# Mutating a minibinder against a Neisseria DUF4440 protein

This site on the DUF4440 domain-containing protein from Neisseria posed a mixed chemical problem. Tyrosine, methionine, leucine and isoleucine side chains formed a greasy surface, with charged residues, many of them acidic, nearby. A binder had to cover the hydrocarbon without stranding those charges away from water or a partner.

Target sequence: MKSALYTLLLSAVFIPLNVHAAPADDEALKQLATVFHNARATGNAKSFADAAYISPEYCTSTQSLEECRTSMAEYLALGWENPNDRWKKNFTVQRIEYGNKKNQAVIHTTTTSVNGQPLIVRWKAIKIDGKWLSDNLGVEVDDAP

Starting minibinder, 76 residues: MSVVEKARELADLARSAKKTFPDMSEEEREEIKEELRERAKEVIPLYERNGDEEDYLGDSLFGGLILIVARVLRID

The predicted pose of the binder on its target:
Amino acid sequence: MKSALYTLLLSAVFIPLNVHAAPADDEALKQLATVFHNARATGNAKSFADAAYISPEYCTSTQSLEECRTSMAEYLALGWENPNDRWKKNFTVQRIEYGNKKNQAVIHTTTTSVNGQPLIVRWKAIKIDGKWLSDNLGVEVDDAP
Amino acid sequence: MSVVEKARELADLARSAKKTFPDMSEEEREEIKEELRERAKEVIPLYERNGDEEDYLGDSLFGGLILIVARVLRID
């Protein structure tokens, strides 16, 4: 029965081993997307900024990271003031795209605006010291067809 | 004016302000800061929804626009 053992080895060899992310990374990124969508659905810019990595060059040398985050959130909140621009809390993670660097990812989600417009949303994420965070507040939103 | 053009103008204003703020009075700086804040109310939700991968904004990320402008607003 050499063919049965050979078949098992061939099956193992042909399984795509493009698994470079641990199951814990997938779960953490889905939880992060929940934070992002809750923040946008409620206009809570502070909760979004608190879940972000901010590159040091974007903060002044005299600010703590927390002061920098607060400042970013205050500016972002100006753009999130309009209740007609809110999103519904319900969303779907469509896929997680990992970058060439294993500490980078894009979370692809879909949701709906409060006015019923379907949205495609791409959230940039980065893993810093074992924790997934927004990558410098990176998000791109498209109206879905 | 398209949303991309509005976002580009906002980024240009912020980048220009960063370079020129040291030579300005506190009153002049505050006038520019107030314009940045007022434009944010229009531009942020438009760009978030309809932004594209324009090279003008570097990696063309909404976060990059926010961070550039927020940095300028913190200059005293």
């Amino acid at each position: 029965m050499k063919s049965a053992l050979y078949t098992l080895l061939l099956s193992a060899v042909f399984i795509p081993l493009n698994v470079h992310a641990a199951p814990a990374d997938d779960e953490a990124l889905k939880q992060l997307a929940t934070v992002f969508h809750n923040a946008r659905a409620t206009g809570n810019a502070k909760s979004f900024a608190d879940a972000a990595y901010i590159s040091p060059e974007y903060c002044t040398s005299t600010q703590s990271l927390e002061e920098c985050r607060t400042s970013m959130a205050e500016y972002l909140a100006l753009g999130w003031e309009n209740p007609n621009d809110r999103w519904k809390k319900n969303f779907t993670v469509q896929r997680i795209e990992y970058g060439n660097k294993k500490n980078q990812a894009v979370i692809h989600t879909t949701t709906t605006s409060v006015n019923g417009q379907p949205l495609i949303v791409r959230w940039k994420a980065i893993k810093i010291d074992g924790k997934w965070l927004s990558d410098n507040l990176g998000v791109e939103v498209d109206d879905a067809p | 004016m398209s949303v991309v053009e509005k976002a580009r103008e906002l980024a240009d204003l912020a980048r220009s302000a960063k370079k020129t703020f040291p030579d300005m009075s506190e009153e002049e700086r505050e006038e520019i800061k107030e314009e940045l804040r007022e434009r944010a109310k229009e531009v942020i939700p438009l760009y978030e929804r309809n932004g594209d991968e324009e090279d003008y904004l570097g990696d063309s990320l909404f976060g990059g626009l926010i961070l550039i402008v927020a940095r300028v607003l913190r200059i005293d």

Every structure here was computed, and the verdicts on binding came from those models rather than from measurement.

At the start, the binder met the target through helices 2 and 3. Each variant was made from, and compared with, the incumbent, meaning the best design up to that point.

## A40G

The A40G substitution greatly enhanced predicted affinity for the target. In binder helix 2, alanine had rested against target Y75 and L78, whereas glycine only grazed target Y75 and G79. Glycine usually costs helix stability, and the thinner contacts did not explain the gain, though losing the methyl may have let the helices settle together more comfortably. This variant became the incumbent.

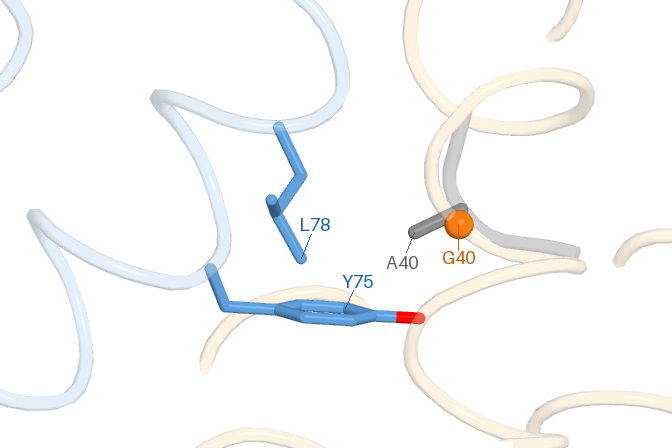
A40G beside target Y75 and L78, with the old side chain in gray, the new residue in orange and the target residues in blue. Throughout, dashed lines are the polar contacts of just the one model drawn; the discussion ignores those that don't recur across predictions.

## G40N and P45D

The modelled interaction of the G40N/P45D variant lost much strength against the incumbent. Binder G40 had lain near target Y75 and G79, with binder P45 against that same G79, but the variant could not be placed reliably. Asparagine may have crowded a close approach, or aspartate may have brought an unwelcome charge; the two effects could not be separated.

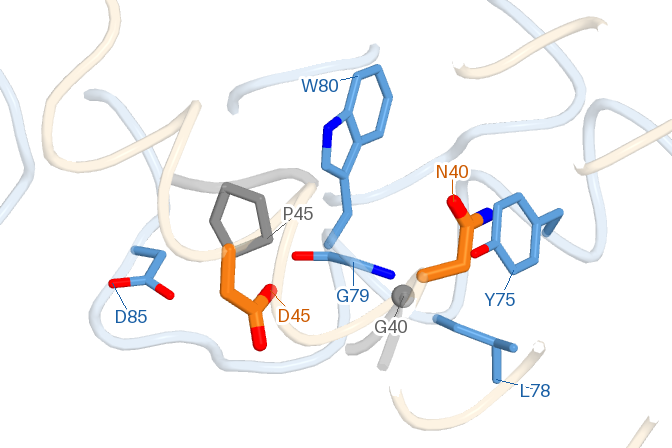
G40N and P45D laid onto the incumbent's pose, with target Y75, L78, G79, W80 and D85.

## L10E and L67Q

Predicted binding by the L10E/L67Q variant trailed far behind that of the incumbent. Binder L10, in helix 1, had only brushed target Y75, while L67 in helix 3 had nestled among target I54, Y58, M72, N136 and L137. No dependable complex emerged. An amide would probably suit that largely nonpolar patch poorly, although a charge at position 10 could also have unsettled the binder.

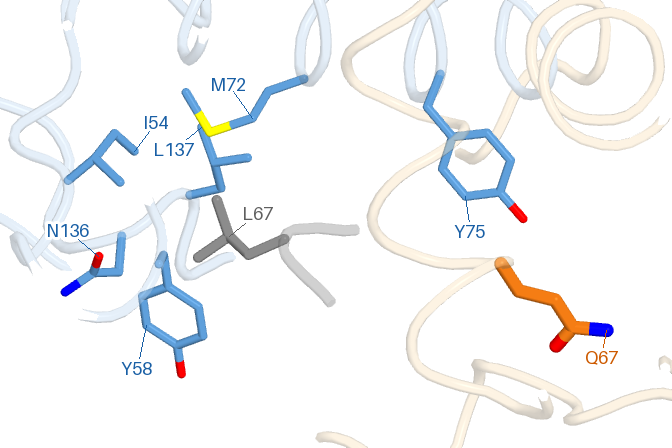
L67Q superimposed on the incumbent's pose, among target I54, Y58, M72, Y75, N136 and L137.

## V69L

The V69L substitution sharply reduced computed affinity. Valine in binder helix 3 had leaned on target Y75, and with leucine the docking became uncertain. Both are hydrophobic, so the trouble presumably lay in leucine's longer reach or different branching.

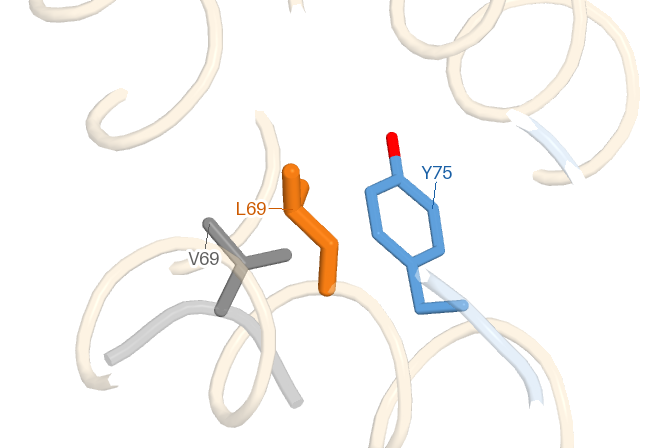
V69L next to target Y75.

## L10I

The interaction made by the L10I variant was predicted to be far weaker than the incumbent's. Both side chains made only glancing contact with target Y75, so the interface offered no explanation. A beta-branched residue may have disturbed the packing of binder helix 1.

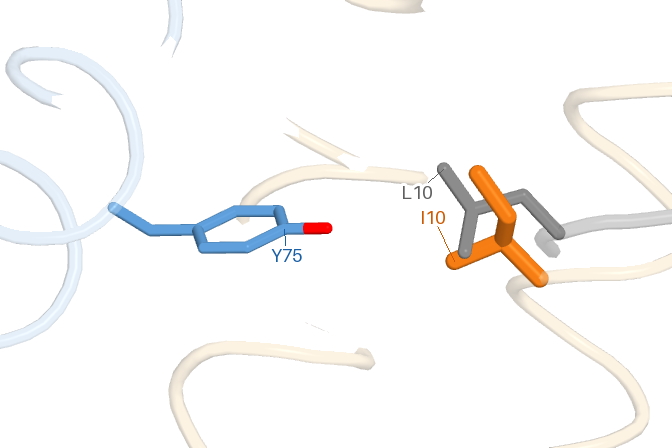
L10I with target Y75.

## L67Y and V69L

Modelled binding by the L67Y/V69L variant fell far short of the incumbent's. Binder L67 had occupied the patch around target I54, Y58 and M72, and binder V69 had touched target Y75; the variant had no trustworthy placement. Since V69L had been very damaging alone, this said little about the tyrosine.

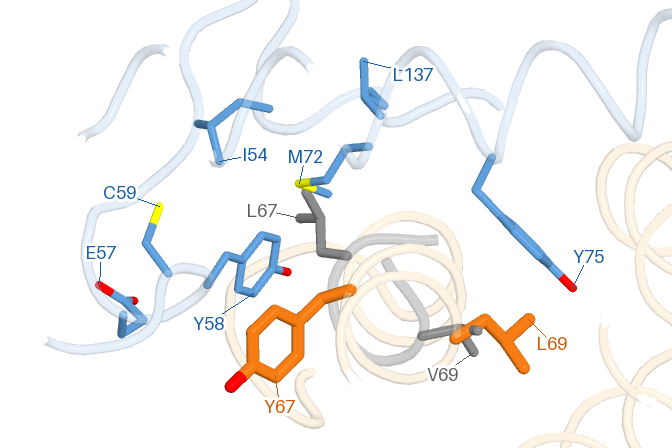
L67Y and V69L with target residues including I54, Y58, M72, Y75 and L137.

## E53G and A70M

Together, the E53G and A70M substitutions greatly reduced predicted affinity. Binder loop residue E53 had sat near the like charge of target D142, and A70 in helix 3 had fitted against target S71 and M72. The new complex was too uncertain to read. Any relief of repulsion may have been outweighed by methionine's bulk or by a floppier loop.

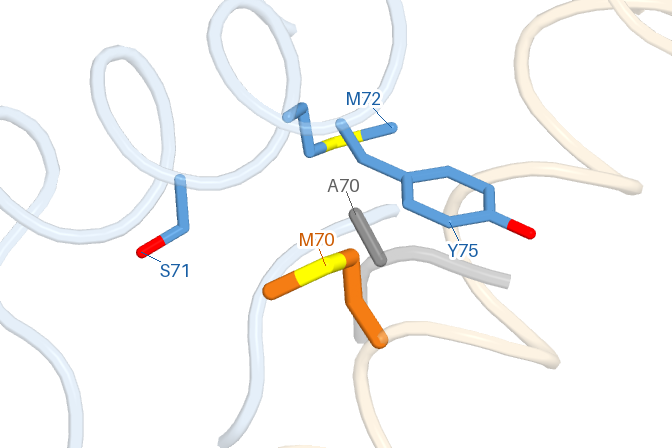
A70M beside target S71, M72 and Y75.

## L10Q and I66W

The computed interaction of the L10Q/I66W variant weakened greatly against the incumbent. I66 in binder helix 3 had contacted target Y75, L76 and L137, while binder L10 had scarcely reached the target. No convincing binding mode remained. The indole may have been too large, but glutamine at an already sensitive position was also suspect.

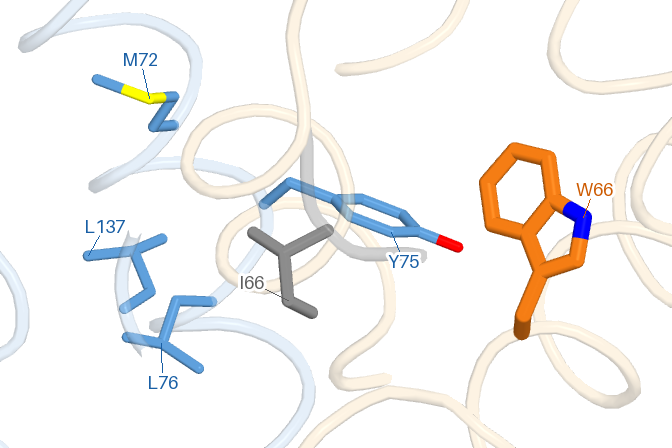
I66W laid onto the incumbent's pose, with target M72, Y75, L76 and L137.

## D52E and L67Y

Binding by the D52E/L67Y variant was predicted to lag far behind the incumbent's. Binder loop residue D52 had just reached target E140, and binder L67 had filled the patch by target I54, Y58 and M72. Again a tyrosine at 67 came with no reliable pose, suggesting a poor fit for the phenol, though that mutation was not isolated.

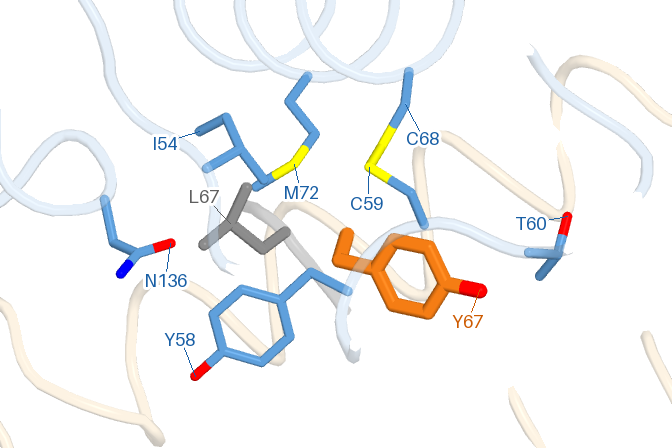
L67Y among target I54, Y58, C59, T60, C68, M72 and N136.

## G63F

The G63F substitution reduced modelled affinity. Glycine in binder helix 3 had skimmed target N136 and L137. Phenylalanine packed against target I54, Y58, M72 and N136, and binder R71 gained a hydrogen bond to the backbone of target Y58. These added contacts did not account for the loss, but the ring's partners were those of binder L67, so the two may have competed for room.

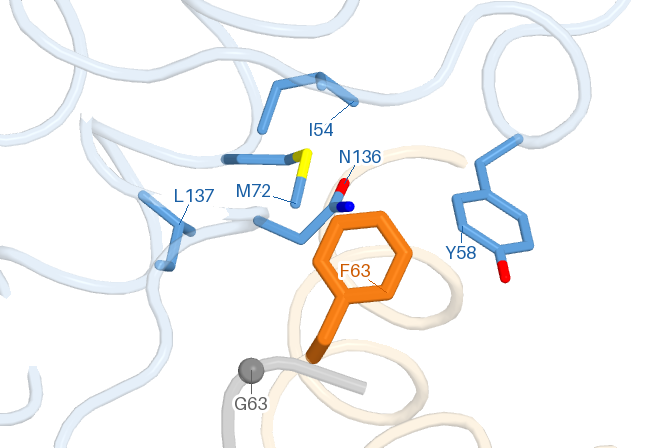
G63F with target I54, Y58, M72, N136 and L137.

## V69A

The predicted interaction of the V69A variant lost a great deal of strength. Alanine still touched target Y75, and binder R74 gained a salt bridge to target E74. However, binder E48 lost its packing against target V141, as did binder F62 against target L76, suggesting that the binder had shifted. With larger and smaller replacements both disfavored, valine appeared to be a close fit.

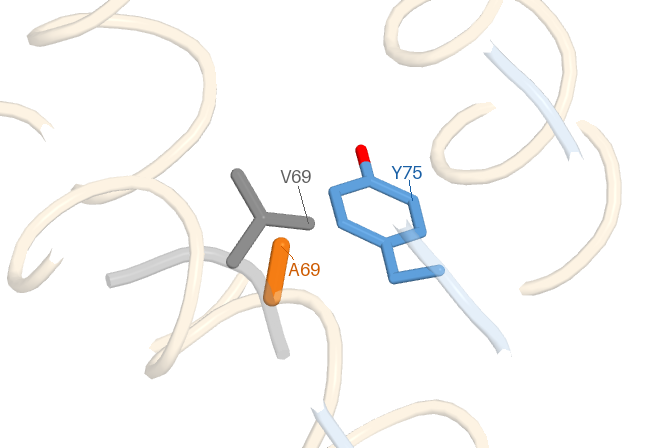
V69A beside target Y75.

## I66A

Computed binding by the I66A variant trailed the incumbent's by a wide margin. The binder's isoleucine had spanned target Y75, L76 and L137, and with alanine the model found no secure arrangement. A lone methyl probably could not cover that hydrophobic surface.

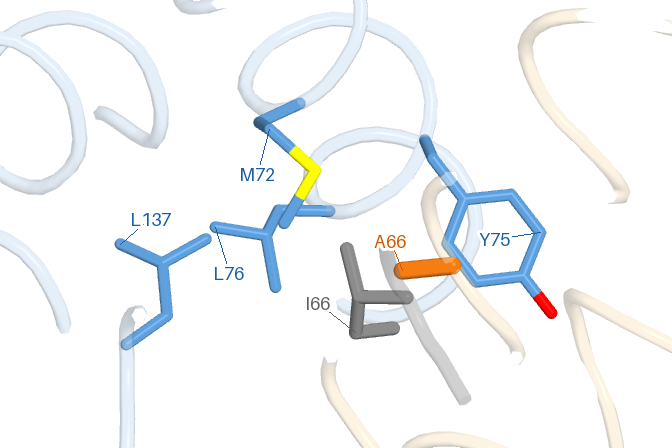
I66A with target M72, Y75, L76 and L137.

## L57Y

The L57Y substitution lowered predicted affinity. Leucine in the binder loop had rested on target V106. Tyrosine instead lay against target E97 and hydrogen-bonded to it, while binder Y56 picked up contact with target E140. A hydrogen bond competing with water may have been poor repayment for the lost nonpolar contact.

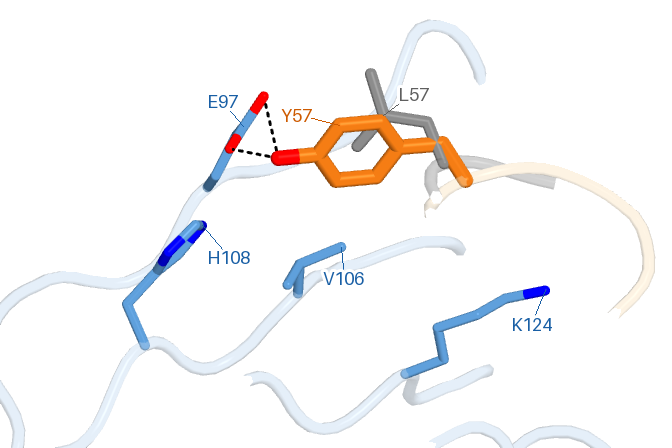
L57Y with target E97, V106, H108 and K124.

## F62W

The modelled interaction of the F62W variant was much weaker than the incumbent's. Phenylalanine in binder helix 3 had bridged target L76 and V139, but tryptophan held no consistent contact with the target. The larger ring presumably could not use the same space.

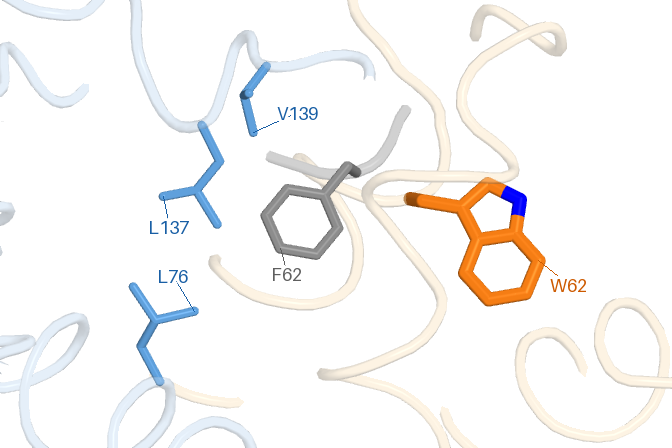
F62W with target L76, L137 and V139.

## K41D

Predicted binding by the K41D variant dropped far below the incumbent's. Lysine in binder helix 2 had lain against target L78, and the variant could not be docked with confidence. Aspartate offers less hydrocarbon for packing, and its charge may have been repelled by nearby target E81.

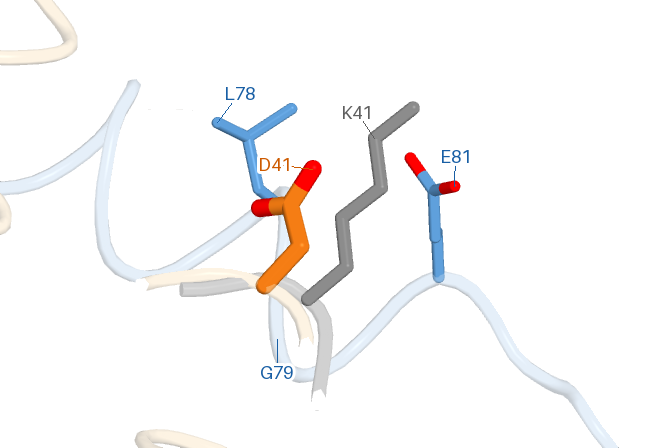
K41D superimposed on the incumbent's pose, beside target L78, G79 and E81.

## R71I

The R71I substitution strongly reduced computed affinity. Arginine in binder helix 3 had touched target T60 and hydrogen-bonded to the backbone of target E57. Isoleucine kept only the packing, which pointed to the hydrogen bond, and perhaps the positive charge, as what mattered. The incumbent still carried A40G alone.

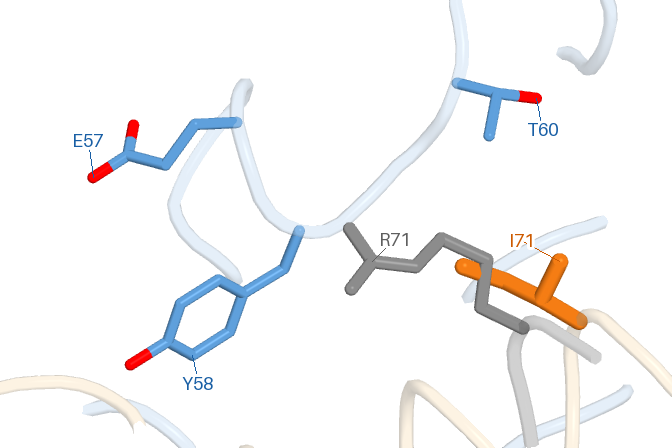
R71I with target E57, Y58 and T60.

## K41R and I44L

The predicted interaction of the K41R/I44L variant gained strength over the incumbent. In binder helix 2, arginine kept lysine's contact with target L78 and added packing and a salt bridge with target E81. Leucine retained isoleucine's contacts with target Y75 and G79 but gave up L76. In the binder loop, D52 gained a backbone hydrogen bond to target E140, and Y56 settled against the same glutamate. The salt bridge was a plausible cause, consistent with K41D, but neither mutation was tested alone. Both were kept.

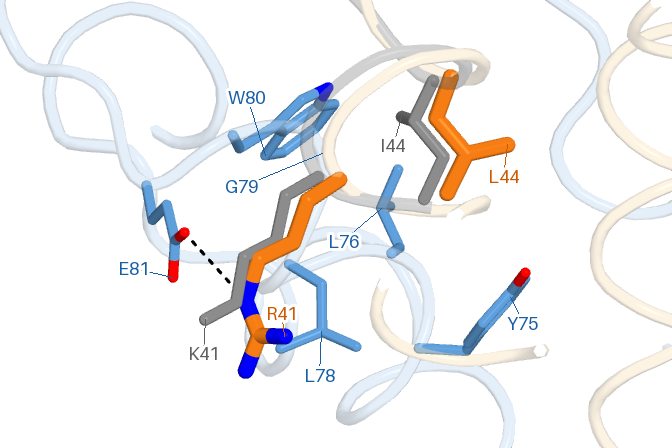
K41R and I44L with target Y75, L76, L78, G79, W80 and E81.

## The design with A40G, K41R and I44L

The best design carried these three mutations. Its modelled interface was confident, and its predicted binding far surpassed that of the starting design.

Final sequence: MSVVEKARELADLARSAKKTFPDMSEEEREEIKEELRERGREVLPLYERNGDEEDYLGDSLFGGLILIVARVLRID

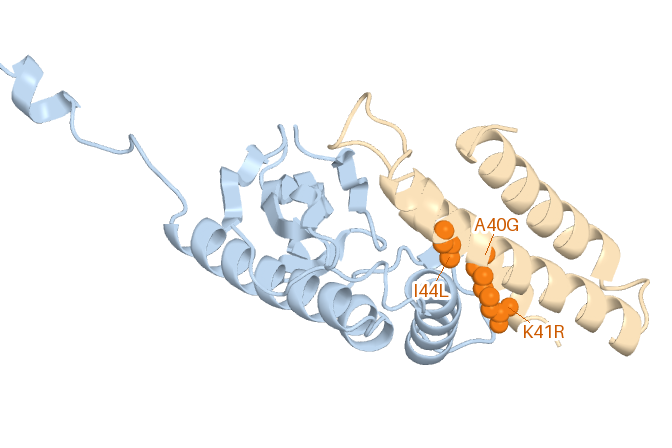
The whole final complex, with the target in pale blue, the binder in pale orange and the side chains that differ from the start as orange spheres.

## What this target wants from a binder

The predictions favored closely sized nonpolar side chains against the target helix bearing M72, Y75 and L76. On binder helix 3, that meant F62 against target L76 and V139, I66 across target Y75, L76 and L137, L67 among target I54, Y58 and M72, and V69 on target Y75. On binder helix 2, they favored glycine at 40, and arginine at 41 together with leucine at 44.

Around this core, the favored design paired opposite charges: binder R41 with target E81, binder E48 with target R40, and binder R49 with target D143, although the last two pairs were never probed. The models also preferred arginine to isoleucine at binder position 71, and leucine at 10 and 57.

The predictions argued against added bulk at binder positions 62, 63 and 69, trimming 66 or 69 to alanine, and an acid at 41. Larger or more polar residues at 40, 66, 67 and 70 also looked risky, but that evidence came only from paired mutations. Overall, the models favored side chains that matched the local shape and charge, and extra contacts alone were no assurance of improvement.